The target is an acylphosphatase from Nevskiaceae.

Target sequence: MSKSYRFVVTGRVQGVFFRRATQQRALQAGLDGWVRNRTDGAVEGRVCAADAAALDAFRTWLLRGPDRAQVQALQWEDCEDHLEPGFEVRG

Starting minibinder: MMSLAELEKEVLKLGRFMIEKLKDSKDEDDKNLIKAIKEAQKQYRDKGSIDDDDTEYIYKSIKDLWPEYMKEYRKANQ

The two are predicted to dock like this:
């Protein structure tokens, strides 16, 4: 039984390879979803898996992000998205 | 275990390789990597060195986030 979450990461999170790092982390953990830059400077996306521990570790990673990211806040909310297998960068 | 001076030389060489491989990319992270490399190249032209933090950041970023290109680079330079 899979759970899906929407996330929004704010702070100094664009221009620091956040999306590529997120994709690689998600693929290594077997998570489905996507990530993209927003025009307001945030990074947003969706994530889904059956493994609750993997989702929790991913959430914890997003609070830190890749090197030189300065994450100020993370929004993490249940959602009902149907996500394709794999983890994409969408812009 | 490279010294910082050795890593600096390696980053300059790897940086030229990455710029050539990514020059036509429309991906924003590829473009940002090229920008970071070009800023490091400017440091080197202007003052004869790249800041150590920037050297380490660029090398680690390529190794961790562009592993297929790092693999290709190492094969071509053995």
């Amino acid at each position: 039984m899979s759970k899906s979450y929407r996330f929004v990461v704010t702070g100094r999170v664009q221009g620091v390879f956040f999306r590529r790092a997120t994709q690689q982390r998600a693929l290594q953990a077997g998570l489905d979803g996507w990530v993209r830059n927003r025009t307001d400077g945030a990074v947003e996306g969706r994530v889904c898996a059956a493994d609750a521990a993997a989702l929790d570790a991913f959430r914890t990673w997003l609070l830190r992000g890749p090197d030189r990211a300065q994450v100020q806040a993370l929004q993490w909310e249940d959602c009902e998205d149907h996500l394709e297998p794999g983890f994409e960068v969408r812009g | 275990m490279m010294s910082l001076a050795e890593l600096e030389k390696e980053v300059l060489k790897l940086g030229r390789f990455m710029i050539e491989k990514l020059k036509d990319s429309k991906d924003e992270d590829d473009k940002n990597l090229i920008k970071a490399i070009k800023e490091a190249q400017k440091q080197y032209r202007d003052k004869g060195s790249i800041d150590d933090d920037d050297t380490e950041y660029i090398y680690k970023s390529i190794k961790d986030l562009w592993p297929e290109y790092m693999k290709e680079y190492r094969k071509a330079n053995q």

Every structure and every effect on binding described here is computed, not measured.

What happens when the starting binder receives D29P/L65I?

Prediction: It becomes a far poorer predicted binder, with no reliable placement on the target. Binder D29 had paired with target R19 and hydrogen-bonded to the backbone of target R20, while binder L65 lay against target F17, R20 and A21. Proline removes the charge and isoleucine branches close to the helix backbone, so either could be responsible.

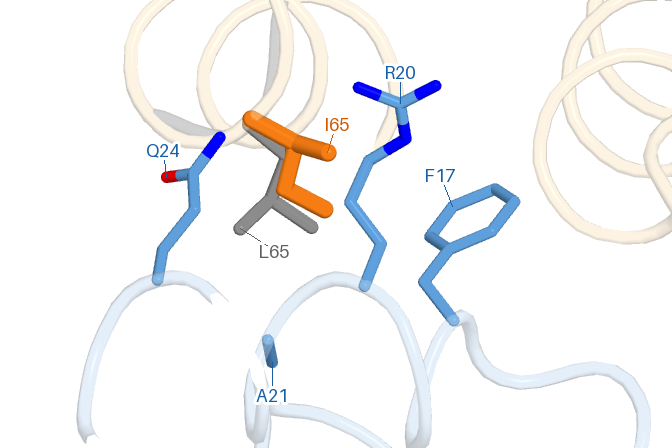
Binder L65I overlaid on the earlier pose, with the old side chain gray, the new one orange, and target F17, R20, A21 and Q24 blue. Throughout, dashed lines are the polar contacts of just the one model drawn; the discussion ignores those that don't recur across predictions.

How does the starting design respond to Y57I/W66V?

Prediction: The variant comes out far behind, and its position is uncertain. Binder Y57 had rested against target F17, D67 and R68, and binder W66 against target F17 and R20. Smaller aliphatic side chains probably cannot cover the same surface as these aromatic rings.

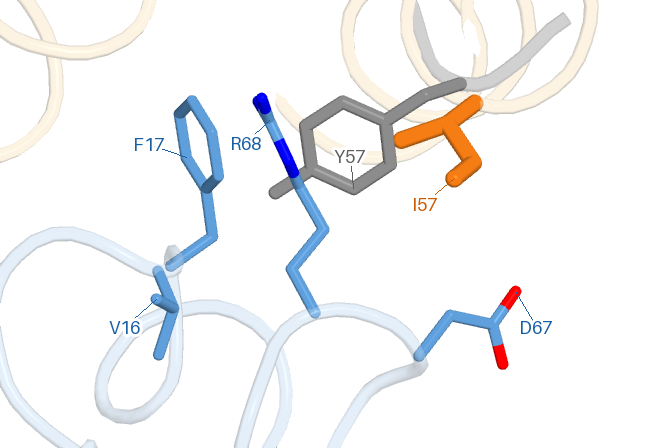
Binder Y57I beside target V16, F17, D67 and R68.

What about K60M/D64N, both in the binder's third helix?

Prediction: The calculation disfavors it. Uncharged methionine gives up the salt bridge from binder K60 to target D67, a plausible cause. Binder N64 only grazes target Q24, as D64 did, and a new salt bridge between binder E68 and target R20 apparently does not compensate.

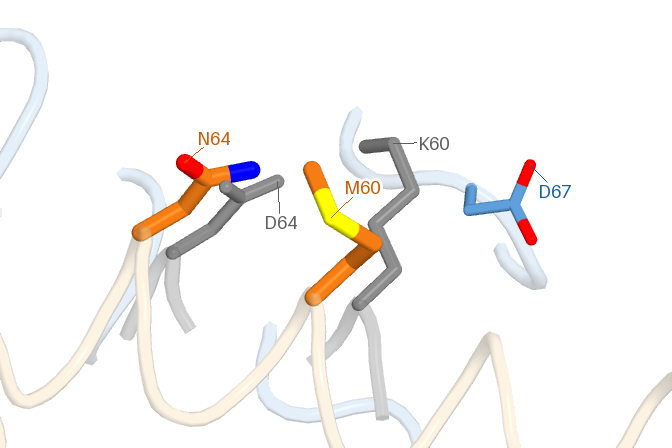
Binder K60M/D64N with target D67.

Where does N32L/W66Y leave the binder?

Prediction: Far behind in the prediction, without a dependable binding arrangement. Binder N32 and W66 had both touched target F17, with W66 also reaching target R20. Tyrosine may be too small to stand in for tryptophan, although the loss of a polar group at binder position 32 could also matter.

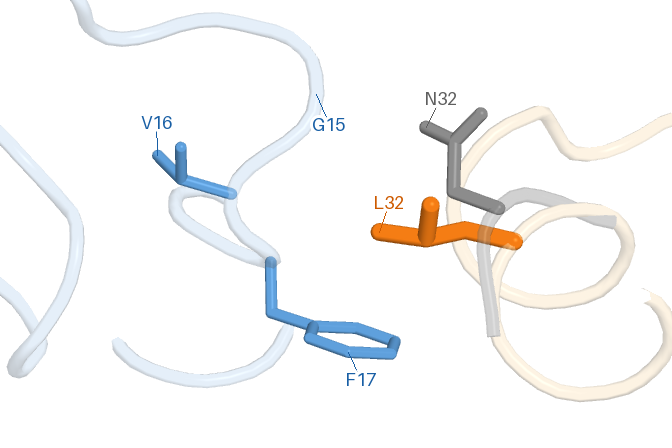
Binder N32L near target G15, V16 and F17.

And if the substitutions are N32K/L65V?

Prediction: The pair is strongly disfavored, and no convincing complex emerges. Lysine puts a positive charge where binder N32 met target F17, near the target's arginines. Valine shortens the side chain that lay against target F17, R20 and A21. Repulsion, lost packing or both may be at work.

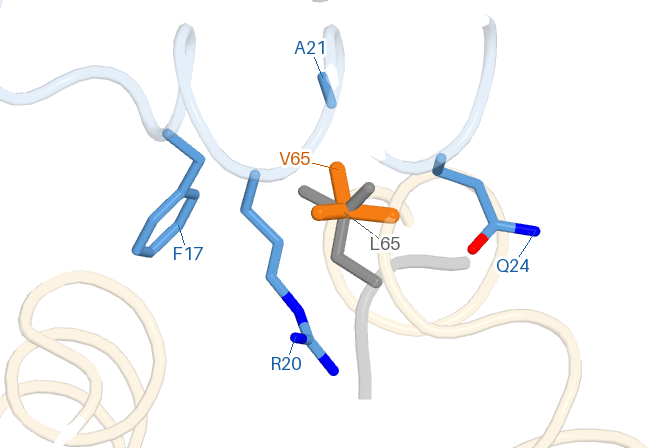
Binder L65V with target F17, R20, A21 and Q24.

What does D51S/D64T do to the starting design?

Prediction: It gives a better predicted binder, which becomes the best design so far. Binder D64 only brushed target Q24, whereas T64 makes a backbone hydrogen bond with it. Binder position 51, in a loop, has no lasting target contact before or after. The new bond may explain the gain, but neither substitution is tested alone.

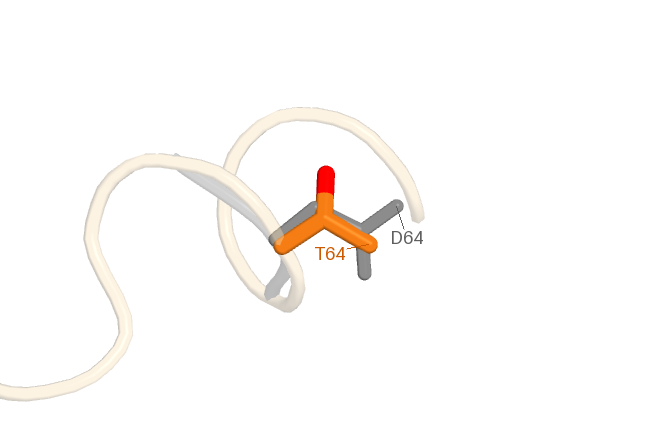
Close-up of binder D64T.

With S51 and T64 in place, how does D53E/W66R fare?

Prediction: It falls far behind the best design so far and cannot be placed with confidence. Binder D53 had formed a salt bridge with target R68, and glutamate keeps that charge with a longer reach. Arginine replaces the binder ring lying on target F17 and R20, and might be repelled by the latter.

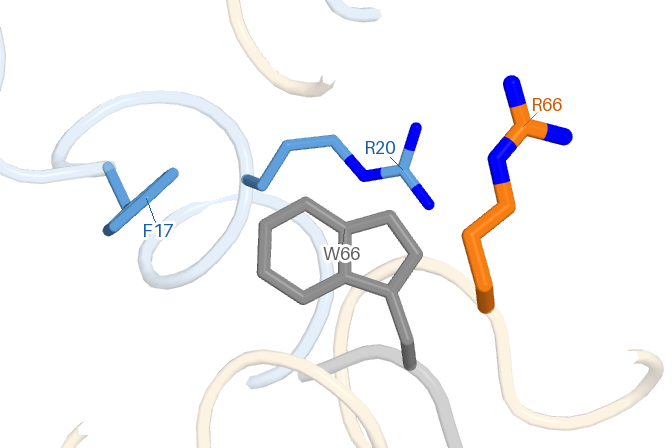
Binder W66R beside target F17 and R20.

What follows from M1S/D29E?

Prediction: This variant comes out ahead, and both substitutions are carried forward. Binder E29 keeps the contacts of D29, adding packing against target R19 and a hydrogen bond to its backbone. The extra methylene probably seats the carboxylate better against the backbone amides there. Binder N32 eases away from target F17, and binder position 1 has no steady contact in either form.

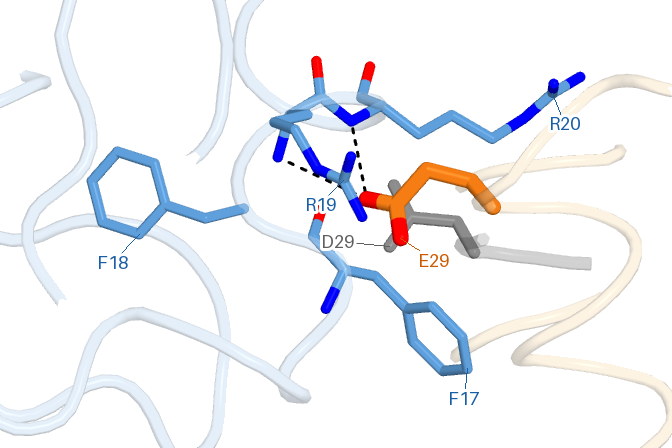
Binder D29E with target F17, F18, R19 and R20.

How does the calculation treat Y57Q/W66Q?

Prediction: The change is computed to be highly unfavorable, leaving the binding geometry unresolved. Both binder rings had packed against target F17, with Y57 also covering target D67 and R68, and W66 target R20. Flexible, polar glutamine likely offers too little flat, nonpolar surface to replace them.

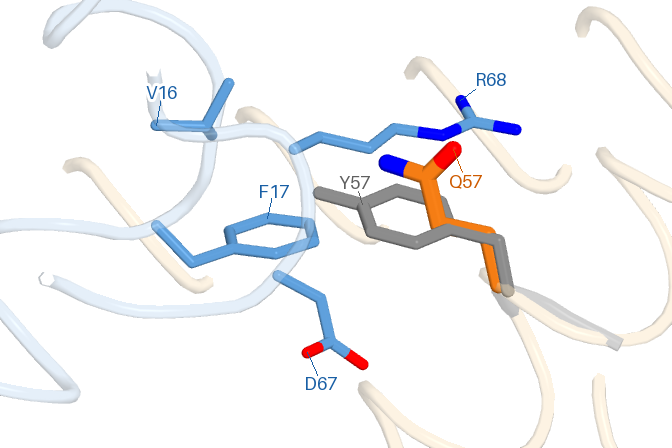
Binder Y57Q overlaid on the earlier pose, with target V16, F17, D67 and R68.

What is the effect of N32D/Y44K, both in the binder's second helix?

Prediction: The calculation favors it, making it the best design so far. Binder position 32 shifts from skimming target F17 and R19 to skimming G15 and F17, while binder position 44 stays out of steady contact. Binder E29 gains a hydrogen bond to the backbone of target F18, and binder E68 loses a salt bridge to target R20. Added negative charge near the target's arginines may help, though the substitutions' contributions cannot be separated.

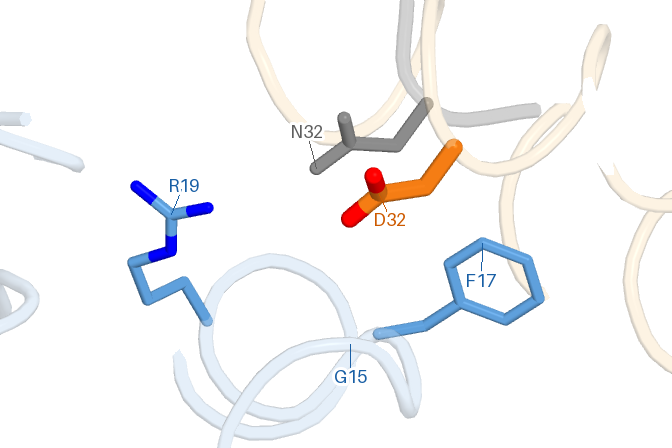
Binder N32D near target G15, F17 and R19.

How does this design take D32A/Y57E?

Prediction: It becomes a much poorer predicted binder, with no trustworthy pose. Alanine removes an acid that lightly touched target G15 and F17. Glutamate replaces the ring spanning target F17, D67 and R68, which may both cost packing and repel D67.

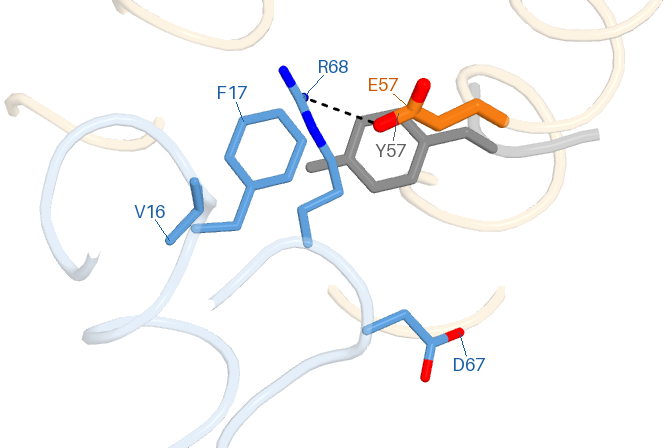
Binder Y57E beside target V16, F17, D67 and R68.

What happens with E28D/E29D, which keeps both charges?

Prediction: It comes out behind. Binder position 28 trades its packing and salt bridge with target R19 for a hydrogen bond to target N37. Binder position 29 keeps its salt bridge but loses the backbone bonds to target F18 and R19. Binder D27, D32 and E68 gain contacts with target R19, F17 and R20 respectively, yet the lost reach seems to matter more.

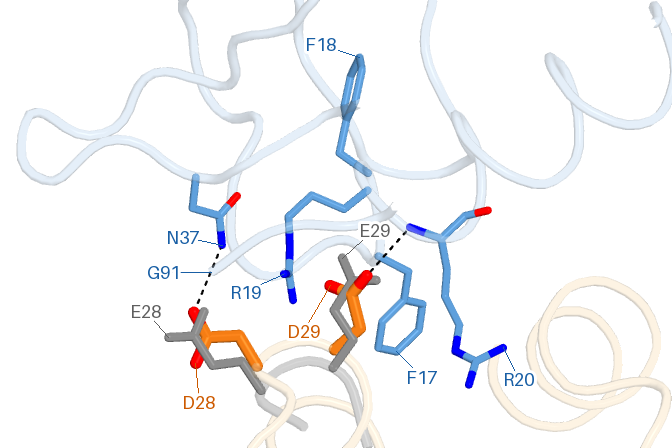
Binder E28D/E29D with target F17, F18, R19, R20 and N37.

How does L33Y/K60R compare with the best design so far?

Prediction: It is heavily disfavored, and the modelled complex is unreliable. Binder L33 had sat against target F17, where tyrosine may be too bulky. Arginine keeps the charge with which binder K60 engaged target D67, but changes its shape, so it cannot be cleared of blame.

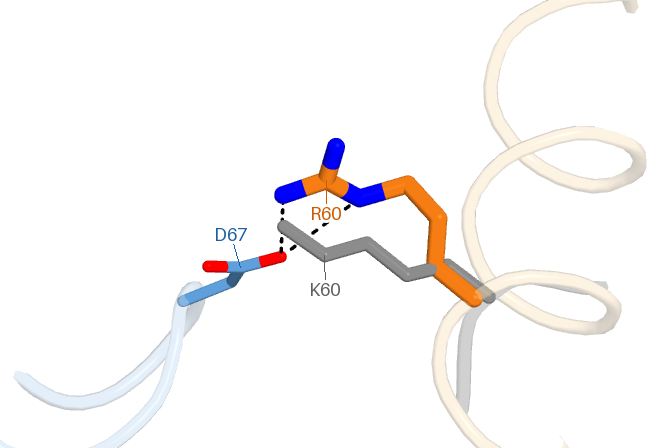
Binder K60R with target D67.

What comes of E29D/Y57L?

Prediction: A far poorer predicted binder results, lacking a settled position. Binder E29 had reached the backbone of target F18, R19 and R20, and aspartate kept only part of that grip in an earlier trial. Because D29 still permits a defined complex in other designs, losing the binder's Y57 ring from target F17, D67 and R68 is the likelier main cause.

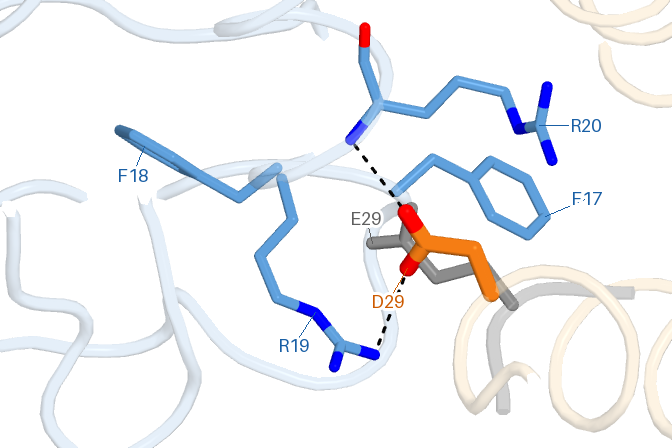
Binder E29D beside target F17, F18, R19 and R20.

And what of E29H/D32E?

Prediction: It is computed to be very unfavorable, with no clear docking arrangement. Histidine lacks the carboxylate through which binder E29 held target R19 and the neighboring backbone, a plausible explanation. Lengthening binder D32, which grazed target G15 and F17, may also contribute.

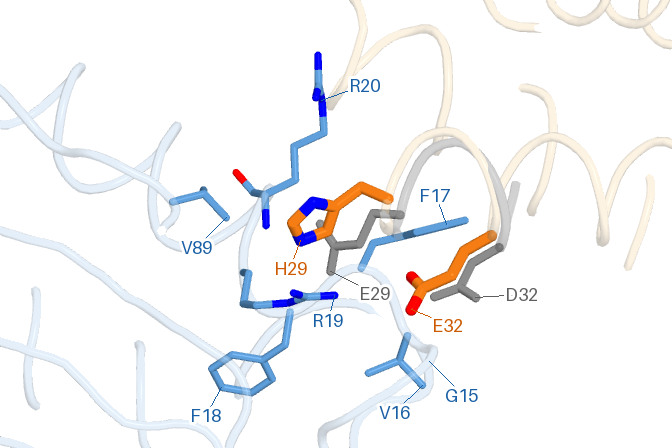
Binder E29H/D32E with target G15, V16, F17, F18, R19 and R20.

Which way does E28D/D32N move the design?

Prediction: It comes out behind and is not kept. Binder D28 retains the salt bridge to target R19 but no longer packs against it, and binder N32 brushes target F17 and R19 instead of G15 and F17. Binder E29, D30 and T64 also lose their links to target F18, R20 and Q24 respectively, suggesting that small local changes loosen the wider interface.

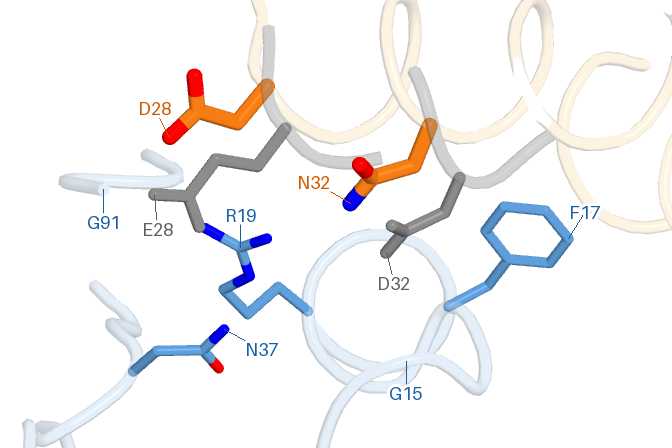
Binder E28D/D32N with target G15, F17, R19 and N37.

The best design overall carries M1S/D29E/N32D/Y44K/D51S/D64T. It is a far better predicted binder than the start, and its interface is modelled with confidence.

Final sequence: SMSLAELEKEVLKLGRFMIEKLKDSKDEEDKDLIKAIKEAQKQKRDKGSISDDDTEYIYKSIKTLWPEYMKEYRKANQ

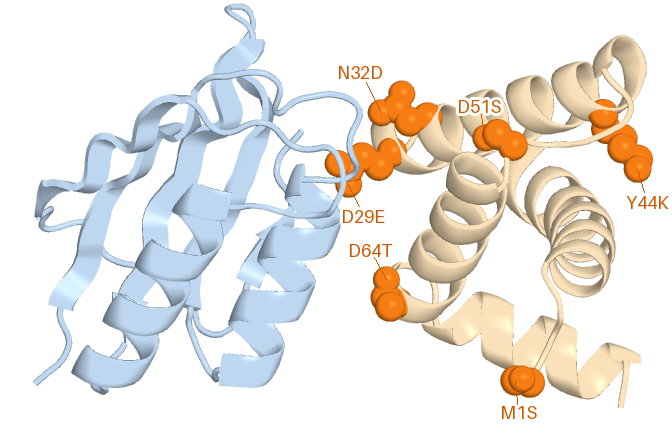
The final complex, with the target pale blue, the binder pale orange and the side chains that differ from the start as orange spheres.

So what does this target want from a binder? Around target F17, the predictions favor a largely hydrophobic cover made of binder L33, Y57, S61, L65 and W66. Facing target R19 and R20, they favor acids: glutamate at binder positions 28 and 29, the latter long enough to engage the target backbone from F18 to R20, with aspartate at 30 and nearby at 32. Along the binder's third helix, D53 and D54 pair with target R68, K60 pairs with target D67, and T64 makes a backbone hydrogen bond with target Q24.

The predictions argue against replacing the binder's Y57 or W66, putting beta-branched residues at 65, enlarging L33, exchanging K60, or shortening or removing the glutamates at 28 and 29. Each of these cautions is inferred from substitutions tested in pairs.